Q: The starting design is an antibody Fv: VH: EVQLVQSGAEVKKPGESLRISCKGSGYTFINYKIEWVRQMPGKGLEWMGDIDPRDSTTTYSPSFQGHVTISADKSISTAYLQWSSLKASDTAMYYCARRELDDPRGLDYWGQGTLVTVSS VL: DIVMTQTPLSLPVTPGEPASISCKSSQSLLNEEYGLQALTWYLQKPGQSPQLLIYWASRRASGVPDRFSGSGSGTDFTLKISRVEAEDVGVYYCQNTKKPPYTFGQGTKLEIK
Its target is a putative gamma-glutamylcyclotransferase from Chloroflexota: MFNILFTYGTLQYPDVQQAVFGRVTQMTPDILDGFIKEQIVLGDNSYPIIRQNPKTFVIGKRMQVTPEELVLIDRYETSAYRRIRVTLRSGLSAWVYCE

Predicted complex (target, then binder):
């Protein structure tokens, strides 16, 4: 069984995918309306994060992941992010990590 | 705080070599391309080229291909622009700036610039 | 290479009045992957590094006042300032952000008259 994950950050990169869930997967461009991409500071570095904002959108990629892979990705994203269901501009339902 | 800090001003003679640097901090360096922009005295901005620090892939403007080398050392979050043989026409301000690899938002943070003066 | 042409090159403005800058590209700047216009605007204030104003033709960068707006599609783009303030003085550049070389326009110098 596969879920759709929308990523706007480091999970877009093949080396991160390999390290986090052990494979590199095909991704498709998509847009998440009603959110704005900003930065959060974690330790000494800044990372992308999104929050709701009805005036804008976030560009990114969607990919298929298994429930087991989502557990690994939850660990990677840490407690700084929470995971919610959204509807992408394509009409597909997806998971996304946000504030 | 995101910062790009460039090396200091240089005064050189034609034919000399030079490497200038751009150190990024406050963000994950390998998630952004570093791009170099020239501004000749009293003139506009010219895109020179960029580097993807993940794999060292470079792209050059045709105007600068073969004349400059762009490189990076991701272990110290630093990009470089270098000349093997400077010309007087290389006298200019050189900026580094970053661009998100997967979201072409333009150049959201710029270094302070490095003034290079090449005179005989 | 995509040629970027700005008009006017010099723009004297009275404070409080609107300003408009045109940028035309020799090729379409439509990013077909996302359906967005890959046109970016910068302001270089006197003695400073350039700063990002507008990306994707119409989206304001963080901290940019809402008196700045961008519009356009394809090859024709416009930056507007609804009410010019003294701090808006400098040179405005458009940039092709669709494909390398990521060429800039010649710049438009905005001055208070």
């Amino acid at each position: 069984m596969f879920n759709i994950l929308f990523t706007y950050g480091t999970l877009q990169y093949p080396d991160v995918q390999q390290a986090v869930f052990g494979r590199v997967t095909q991704m498709t461009p998509d847009i998440l309306d009603g959110f704005i991409k900003e930065q959060i500071v974690l330790g000494d570095n800044s990372y992308p994060i999104i929050r709701q904002n009805p005036k804008t959108f976030v560009i990114g990629k969607r990919m298929q992941v298994t429930p087991e892979e989502l557990v690994l990705i939850d660990r990677y994203e840490t407690s700084a992010y929470r995971r919610i269901r959204v509807t992408l501009r394509s009409g597909l339902s997806a998971w996304v990590y946000c504030e | 705080e995101v910062q790009l800090v460039q090396s200091g001003a240089e005064v050189k003679k034609p034919g000399e070599s030079l490497r200038i640097s751009c150190k990024g901090s406050g963000y994950t360096f390998i998630n952004y391309k570093i791009e170099w922009v020239r501004q000749m005295p009293g003139k506009g901005l010219e895109w020179m080229g960029d580097i993807d620090p993940r794999d060292s892939t470079t792209t050059y403007s045709p105007s600068f291909q073969g004349h400059v080398t762009i490189s990076a050392d991701k272990s110290i979050s630093t990009a470089y622009l270098q000349w093997s043989s400077l010309k007087a026409s290389d006298t200019a301000m050189y900026y580094c700036a970053r661009r998100e690899l997967d979201d072409p938002r333009g150049l959201d943070y710029w270094g302070q610039g490095t003034l290079v003066t090449v005179s005989s | 290479d995509i040629v970027m042409t700005q008009t006017p090159l010099s723009l004297p403005v009275t404070p409080g009045e609107p300003a408009s800058i045109s940028c035309k590209s020799s090729q379409s700047l439509l990013n077909e992957e996302y359906g967005l216009q890959a046109l970016t605007w910068y302001l270089q204030k006197p003695g400073q590094s350039p700063q990002l104003l507008i990306y994707w033709a119409s989206r304001r960068a963080s901290g940019v006042p809402d008196r700045f707006s961008g519009s356009g599609s394809g090859t024709d783009f416009t930056l507007k300032i609804s009410r010019v303030e003294a701090e808006d003085v400098g040179v405005y550049y458009c940039q092709n952000t669709k494909k390398p070389p990521y060429t800039f326009g010649q710049g438009t110098k905005l001055e208070i008259k």
How does it sit?

A: Nothing here has been made or assayed; structures and binding outcomes alike are predictions. Numbering is sequential along each chain. Binder residues carry HC (heavy chain) or LC (light chain); unmarked residues are the target's.

HC Arg54 forms a salt bridge with Asp15, and HC Glu100 and HC Asp103 both pair with Lys37. Several HC side chains gather around Tyr13, while the LC loops cover Pro29, Ile31, Phe57 and Ile59. This design is our first parent sequence.

Q: Round 1 is HC R54T + HC E100Y + LC Y34F. The first two originals pair with Asp15 and Lys37; the tyrosine hydrogen-bonds to Gly60's backbone. True or false: binding suffers.

A: True, it is predicted to be far weaker. No reliable pose emerges, so the lost polar groups are only suspects.

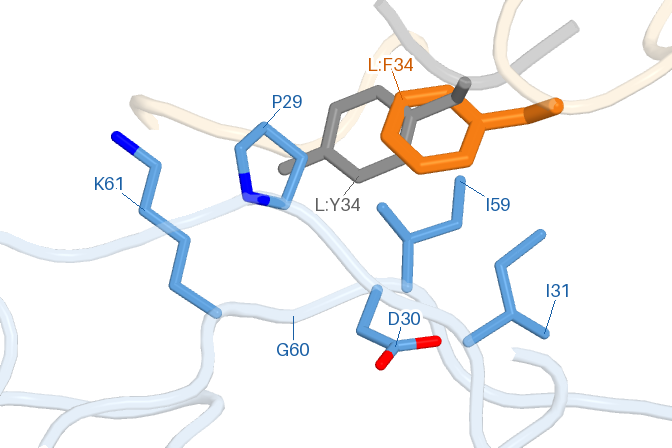
LC Y34F near target Pro29, Ile59 and Gly60, with the old side chain gray, the new orange and target residues blue. Here and below, any dashes link polar atoms that lie close in one sampled model; some don't hold up in repeat predictions, and the text doesn't count them.

Q: Round 2 is HC N31D + HC D102N + LC Y34W + LC R59Y, at positions touching Tyr13, Gln12, Pro29 and Phe57, respectively. Is it stickier?

A: No, predicted binding is about unchanged. LC Trp34 loses the Gly60 hydrogen bond but still covers Pro29 and Ile59, and LC Glu33 gains a salt bridge to Lys61. Gains may offset losses.

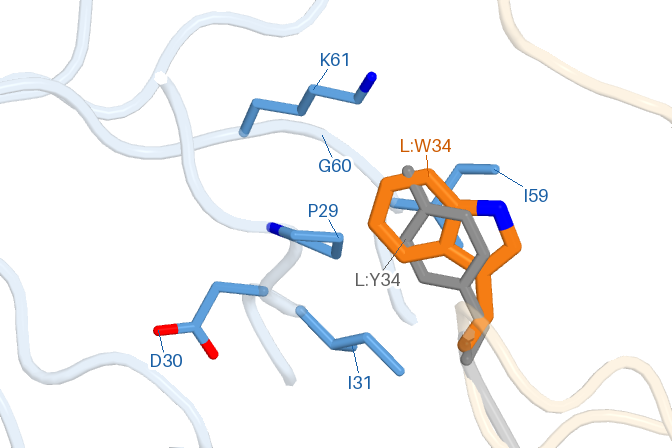
LC Y34W near target Pro29, Ile59 and Lys61.

Q: Round 3, HC D102L + HC D103V + LC R59H, replaces partners of Gln12, Lys37 and Phe57. If built, would it beat the parent sequence?

A: Probably not; it is predicted to fall short. HC Val103 cannot pair with Lys37, and LC Tyr34 lets go of Ile31 and Gly60. Those losses seem to outweigh a new bridge from LC Glu33 to Lys61.

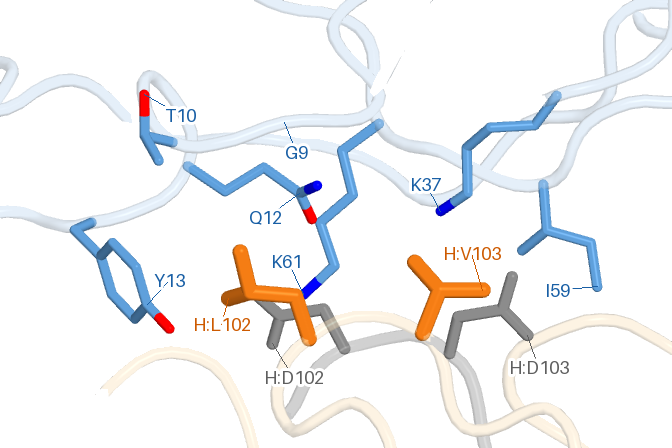
HC D102L + HC D103V near target Gln12, Tyr13 and Lys37.

Q: Round 4 is HC G26E + LC R59L. The originals hydrogen-bond to the backbones of Ser46 and Phe57. How does it stack up?

A: Roughly level, as modelled. HC Glu26 keeps the Ser46 bond through its own backbone. LC Leu59 rests against Thr56 and Phe57, suggesting the arginine's hydrogen bond is dispensable.

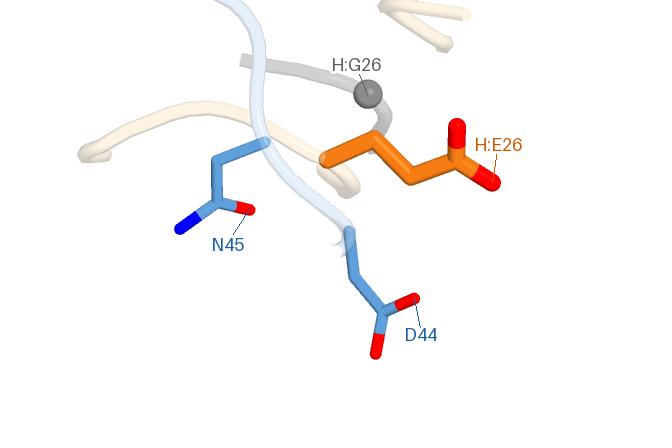
HC G26E near target Asp44 and Asn45.

Q: Round 5 is HC G26Y + HC Y27L + HC L101I + LC Y34I. The glycine bonds to Ser46, the next two graze Asn45 and Tyr13, and LC Tyr34 covers Pro29, Ile31 and Ile59. True or false: binding drops.

A: True, steeply in the prediction, with no dependable pose. Losing the broad LC ring may matter, but no edit is isolated.

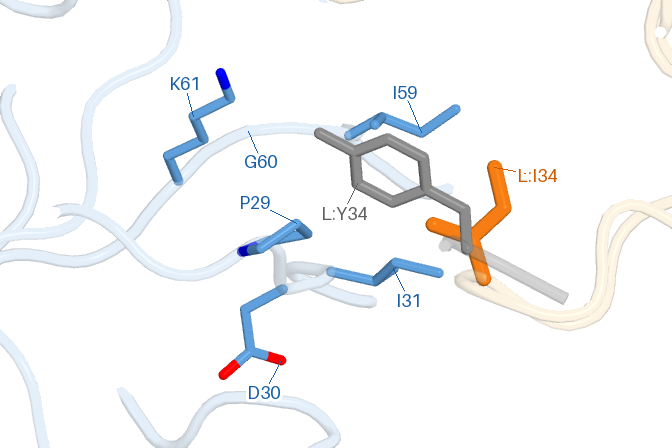
LC Y34I near target Pro29, Ile31 and Ile59.

Q: In round 6, HC Y32K + HC D102T, the old tyrosine brushes Gln39 and the aspartate lies against Gln12 and Tyr13. Any stickier?

A: No, expected binding is about the same. HC Lys32 finds no lasting partner, while HC Thr102 keeps the aspartate's contacts, which apparently need no charge.

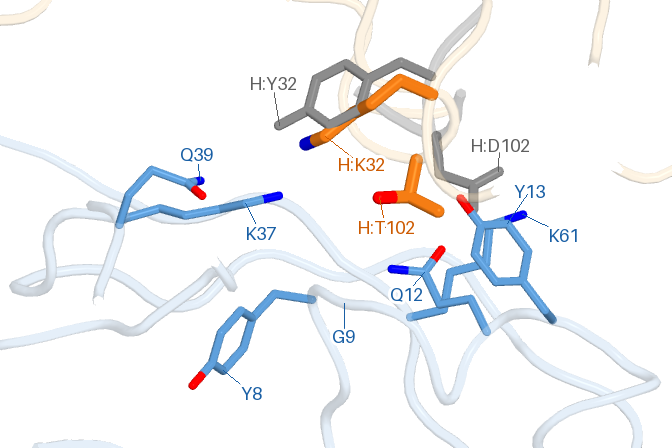
HC Y32K + HC D102T near target Gln12, Tyr13 and Gln39.

Q: Round 7 is HC Y27H + HC I30V + HC D102E + LC E33D. The tyrosine grazes Asn45 and Ser46, the isoleucine has no stable contact, the aspartate meets Gln12 and Tyr13, and the glutamate meets Pro29. Would it win?

A: Most likely; predicted binding improves, making this the parent sequence. HC Glu102 forms a salt bridge with Lys61, plausibly thanks to its extra methylene. The other edits leave their contacts unchanged but could contribute.

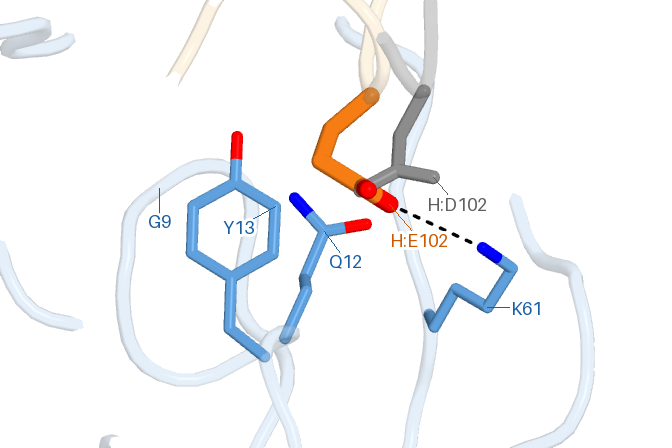
HC D102E near target Gln12 and Lys61.

Q: Round 8 is HC N31Y + HC Y32N + HC E100Q + HC D103W. The asparagine touches Tyr13, the tyrosine brushes Gln39, and both acids pair with Lys37. How does it compare?

A: Far behind, by prediction. The new rings find contacts, but both Lys37 bridges vanish, as does the one to Lys61. Added bulk seems a poor substitute for charge pairing.

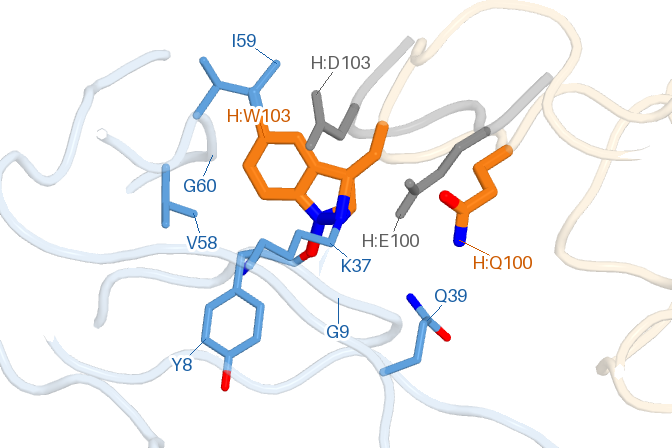
HC E100Q + HC D103W near target Tyr8, Lys37 and Gln39.

Q: Round 9, HC R54Y + HC E102D, changes the partners of Asp15 and Lys61. True or false: it binds less well.

A: True, much less well in the model, and its pose is uncertain. Tyrosine lacks the charge for Asp15, and aspartate may be too short for Lys61.

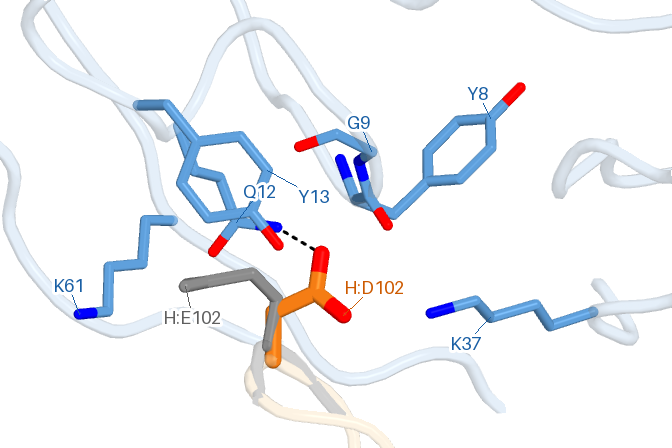
HC E102D near target Gln12 and Lys61.

Q: Round 10 is HC R54W + LC Y34V + LC R59Y, replacing residues bonded to Asp15, Gly60 and Phe57. Is it likely stickier?

A: No, it is predicted to be far less sticky, with no trustworthy pose. LC R59Y is tolerated in round 2, so suspicion falls on the other two.

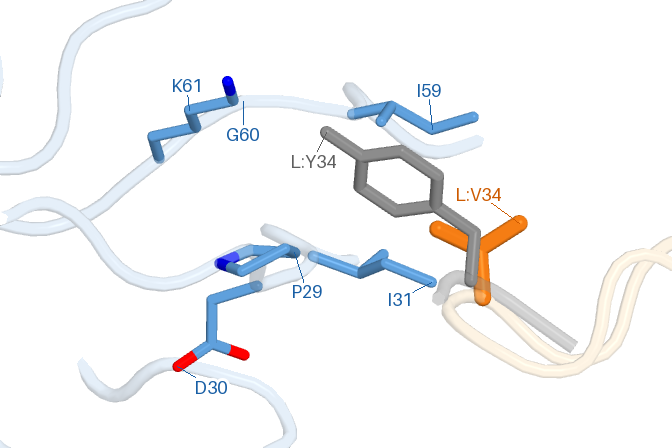
LC Y34V near target Pro29, Ile31 and Ile59.

Q: Round 11 is HC G26H + HC R54W. The glycine bonds to Ser46; the arginine meets Tyr13 and Asp15. Would this beat the parent sequence?

A: Probably not; computed binding falls far short. HC His26 preserves the Ser46 bonds, while HC Trp54 touches both old partners without a salt bridge. The missing charge is the likeliest cause.

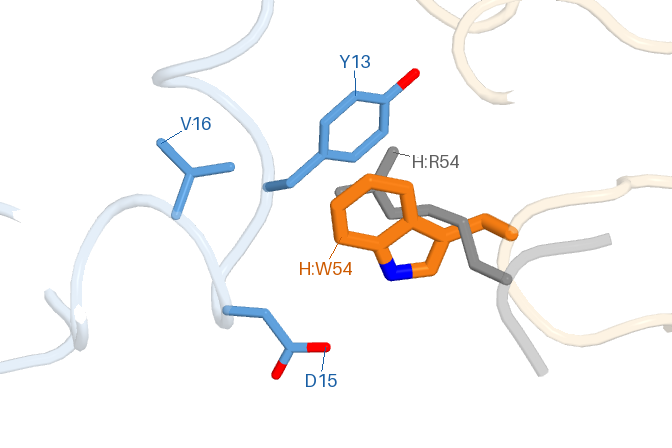
HC R54W near target Tyr13, Asp15 and Val16.

Q: Round 12 is HC D52Q + HC D55K + LC R59S. Neither aspartate has a lasting contact; the arginine holds Phe57. Where does it stand?

A: Ahead in predicted binding, so it becomes the parent sequence. LC Ser59 only skims Phe57 and the HC pair still has no stable partner, so contacts don't explain the gain. Less negative charge around HC Arg54 might suit Asp15.

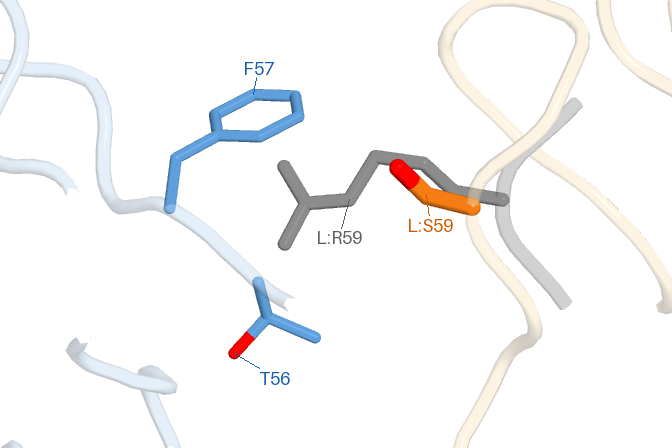
LC R59S near target Thr56 and Phe57.

Q: In round 13, HC F29G + HC L101I, the old phenylalanine has no regular partner and the leucine leans on Tyr13. True or false: binding weakens.

A: False; it is expected to bind about as well. HC Ile101 leaves Tyr13, HC Gly29 grazes Thr10 and Tyr13, and HC Gly26 loses its bond to Ser46's backbone. Neither lost contact appears essential.

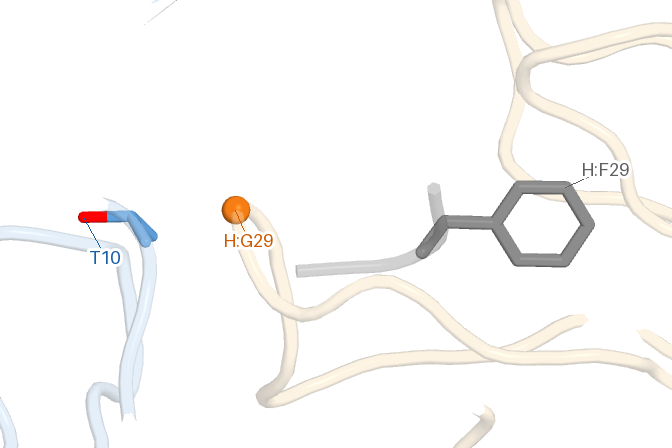
HC F29G near target Thr10, with the old binder laid onto the new pose.

Q: Round 14 is HC Y32P + HC L101F + LC Y34F + LC L36R. In order, the originals brush Gln39, touch Tyr13, bond to Gly60, and cover Ile31 and Phe57. Stickier?

A: No, far less sticky by prediction, without a settled pose. Proline could distort its loop, arginine may suit the hydrophobic patch poorly, and phenylalanine lacks tyrosine's hydroxyl.

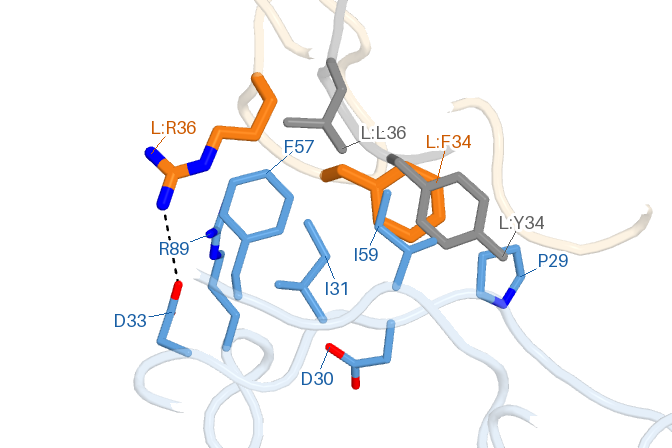
LC Y34F + LC L36R near target Ile31, Phe57 and Ile59.

Q: Round 15 is HC T28I + HC R99A. The threonine just reaches Asn45 and Tyr47; the arginine has no consistent contact. Would it come out on top?

A: Most likely; modelled binding improves, and this becomes the parent sequence. HC Ile28 settles against Asn45 and Tyr47, and HC His27 gains a backbone hydrogen bond with Asn45. The larger nonpolar side chain probably fits better, though removing the arginine may also help.

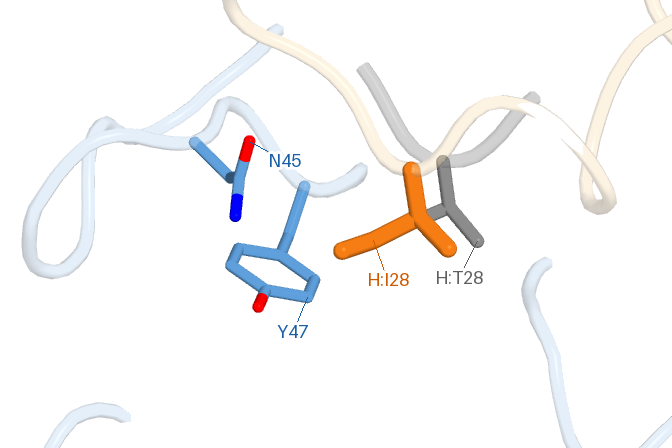
HC T28I near target Asn45 and Tyr47.

Q: Round 16 is HC G26A + HC E102D + HC Y109G + LC L36I, changing partners of Ser46, Lys61, Gln39 and Ile31. How does it measure up?

A: Behind, in the prediction. All four of those interactions weaken or vanish, and HC Ile28 loses its packing. New contacts from HC His27 apparently cannot compensate.

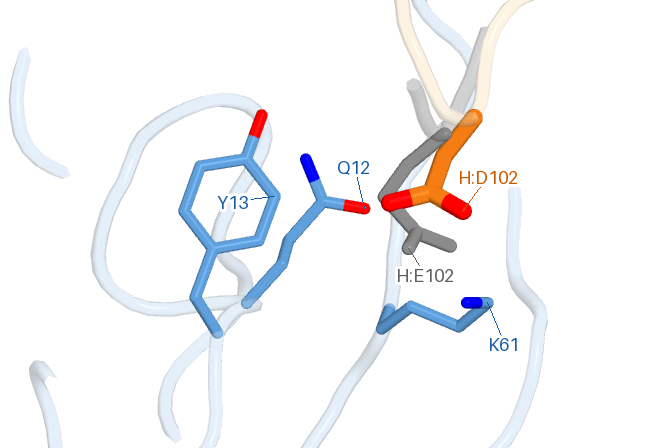
HC E102D near target Gln12, Tyr13 and Lys61.

Q: Round 17 is HC G26N + HC E102Y + LC L36F. The glycine bonds to Ser46, the glutamate pairs with Lys61, and the leucine covers Ile31 and Phe57. True or false: it no longer binds as well.

A: True, predicted binding is weaker. HC Tyr102 touches Gln12 and Tyr13 but forfeits the salt bridge, and LC Phe36 shifts to Ile59. Either could be responsible.

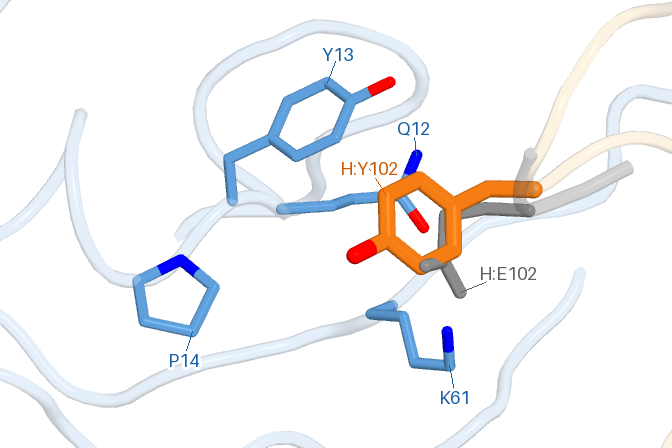
HC E102Y near target Gln12, Tyr13 and Lys61.

Q: Which design is best overall?

A: The one carrying the edits of rounds 7, 12 and 15, predicted to bind far better than the start, with a confidently modelled interface: VH: EVQLVQSGAEVKKPGESLRISCKGSGHIFVNYKIEWVRQMPGKGLEWMGDIQPRKSTTTYSPSFQGHVTISADKSISTAYLQWSSLKASDTAMYYCARAELEDPRGLDYWGQGTLVTVSS VL: DIVMTQTPLSLPVTPGEPASISCKSSQSLLNEDYGLQALTWYLQKPGQSPQLLIYWASSRASGVPDRFSGSGSGTDFTLKISRVEAEDVGVYYCQNTKKPPYTFGQGTKLEIK

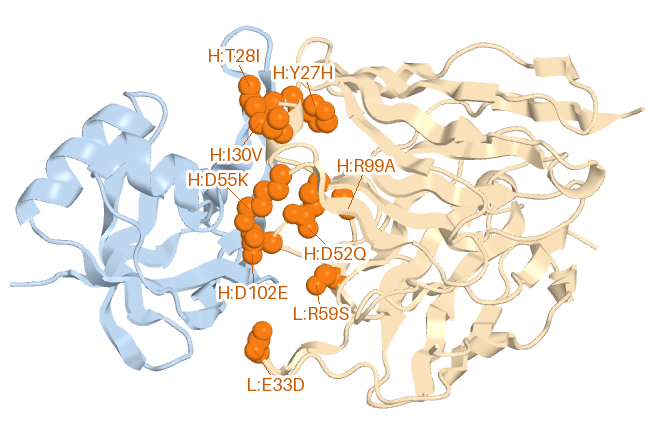
The final complex, with the target pale blue, the binder pale orange and side chains that differ from the start as orange spheres.

Q: What does this target want from a binder?

A: The predictions favor matched charges: HC Arg54 for Asp15, HC Glu100 and HC Asp103 for Lys37, and the longer acid, HC Glu102, for Lys61. Across Pro29, Ile31, Phe57 and Ile59, they favor a large aromatic like LC Tyr34, alongside LC Leu36 and LC Trp56. Nonpolar HC Ile28 suits Asn45 and Tyr47, while LC position 59 tolerates variety.

They argue against trading salt bridges for hydrophobic bulk, or shrinking LC Tyr34 to a branched aliphatic residue. Since every round combines edits, each single-position preference remains an inference.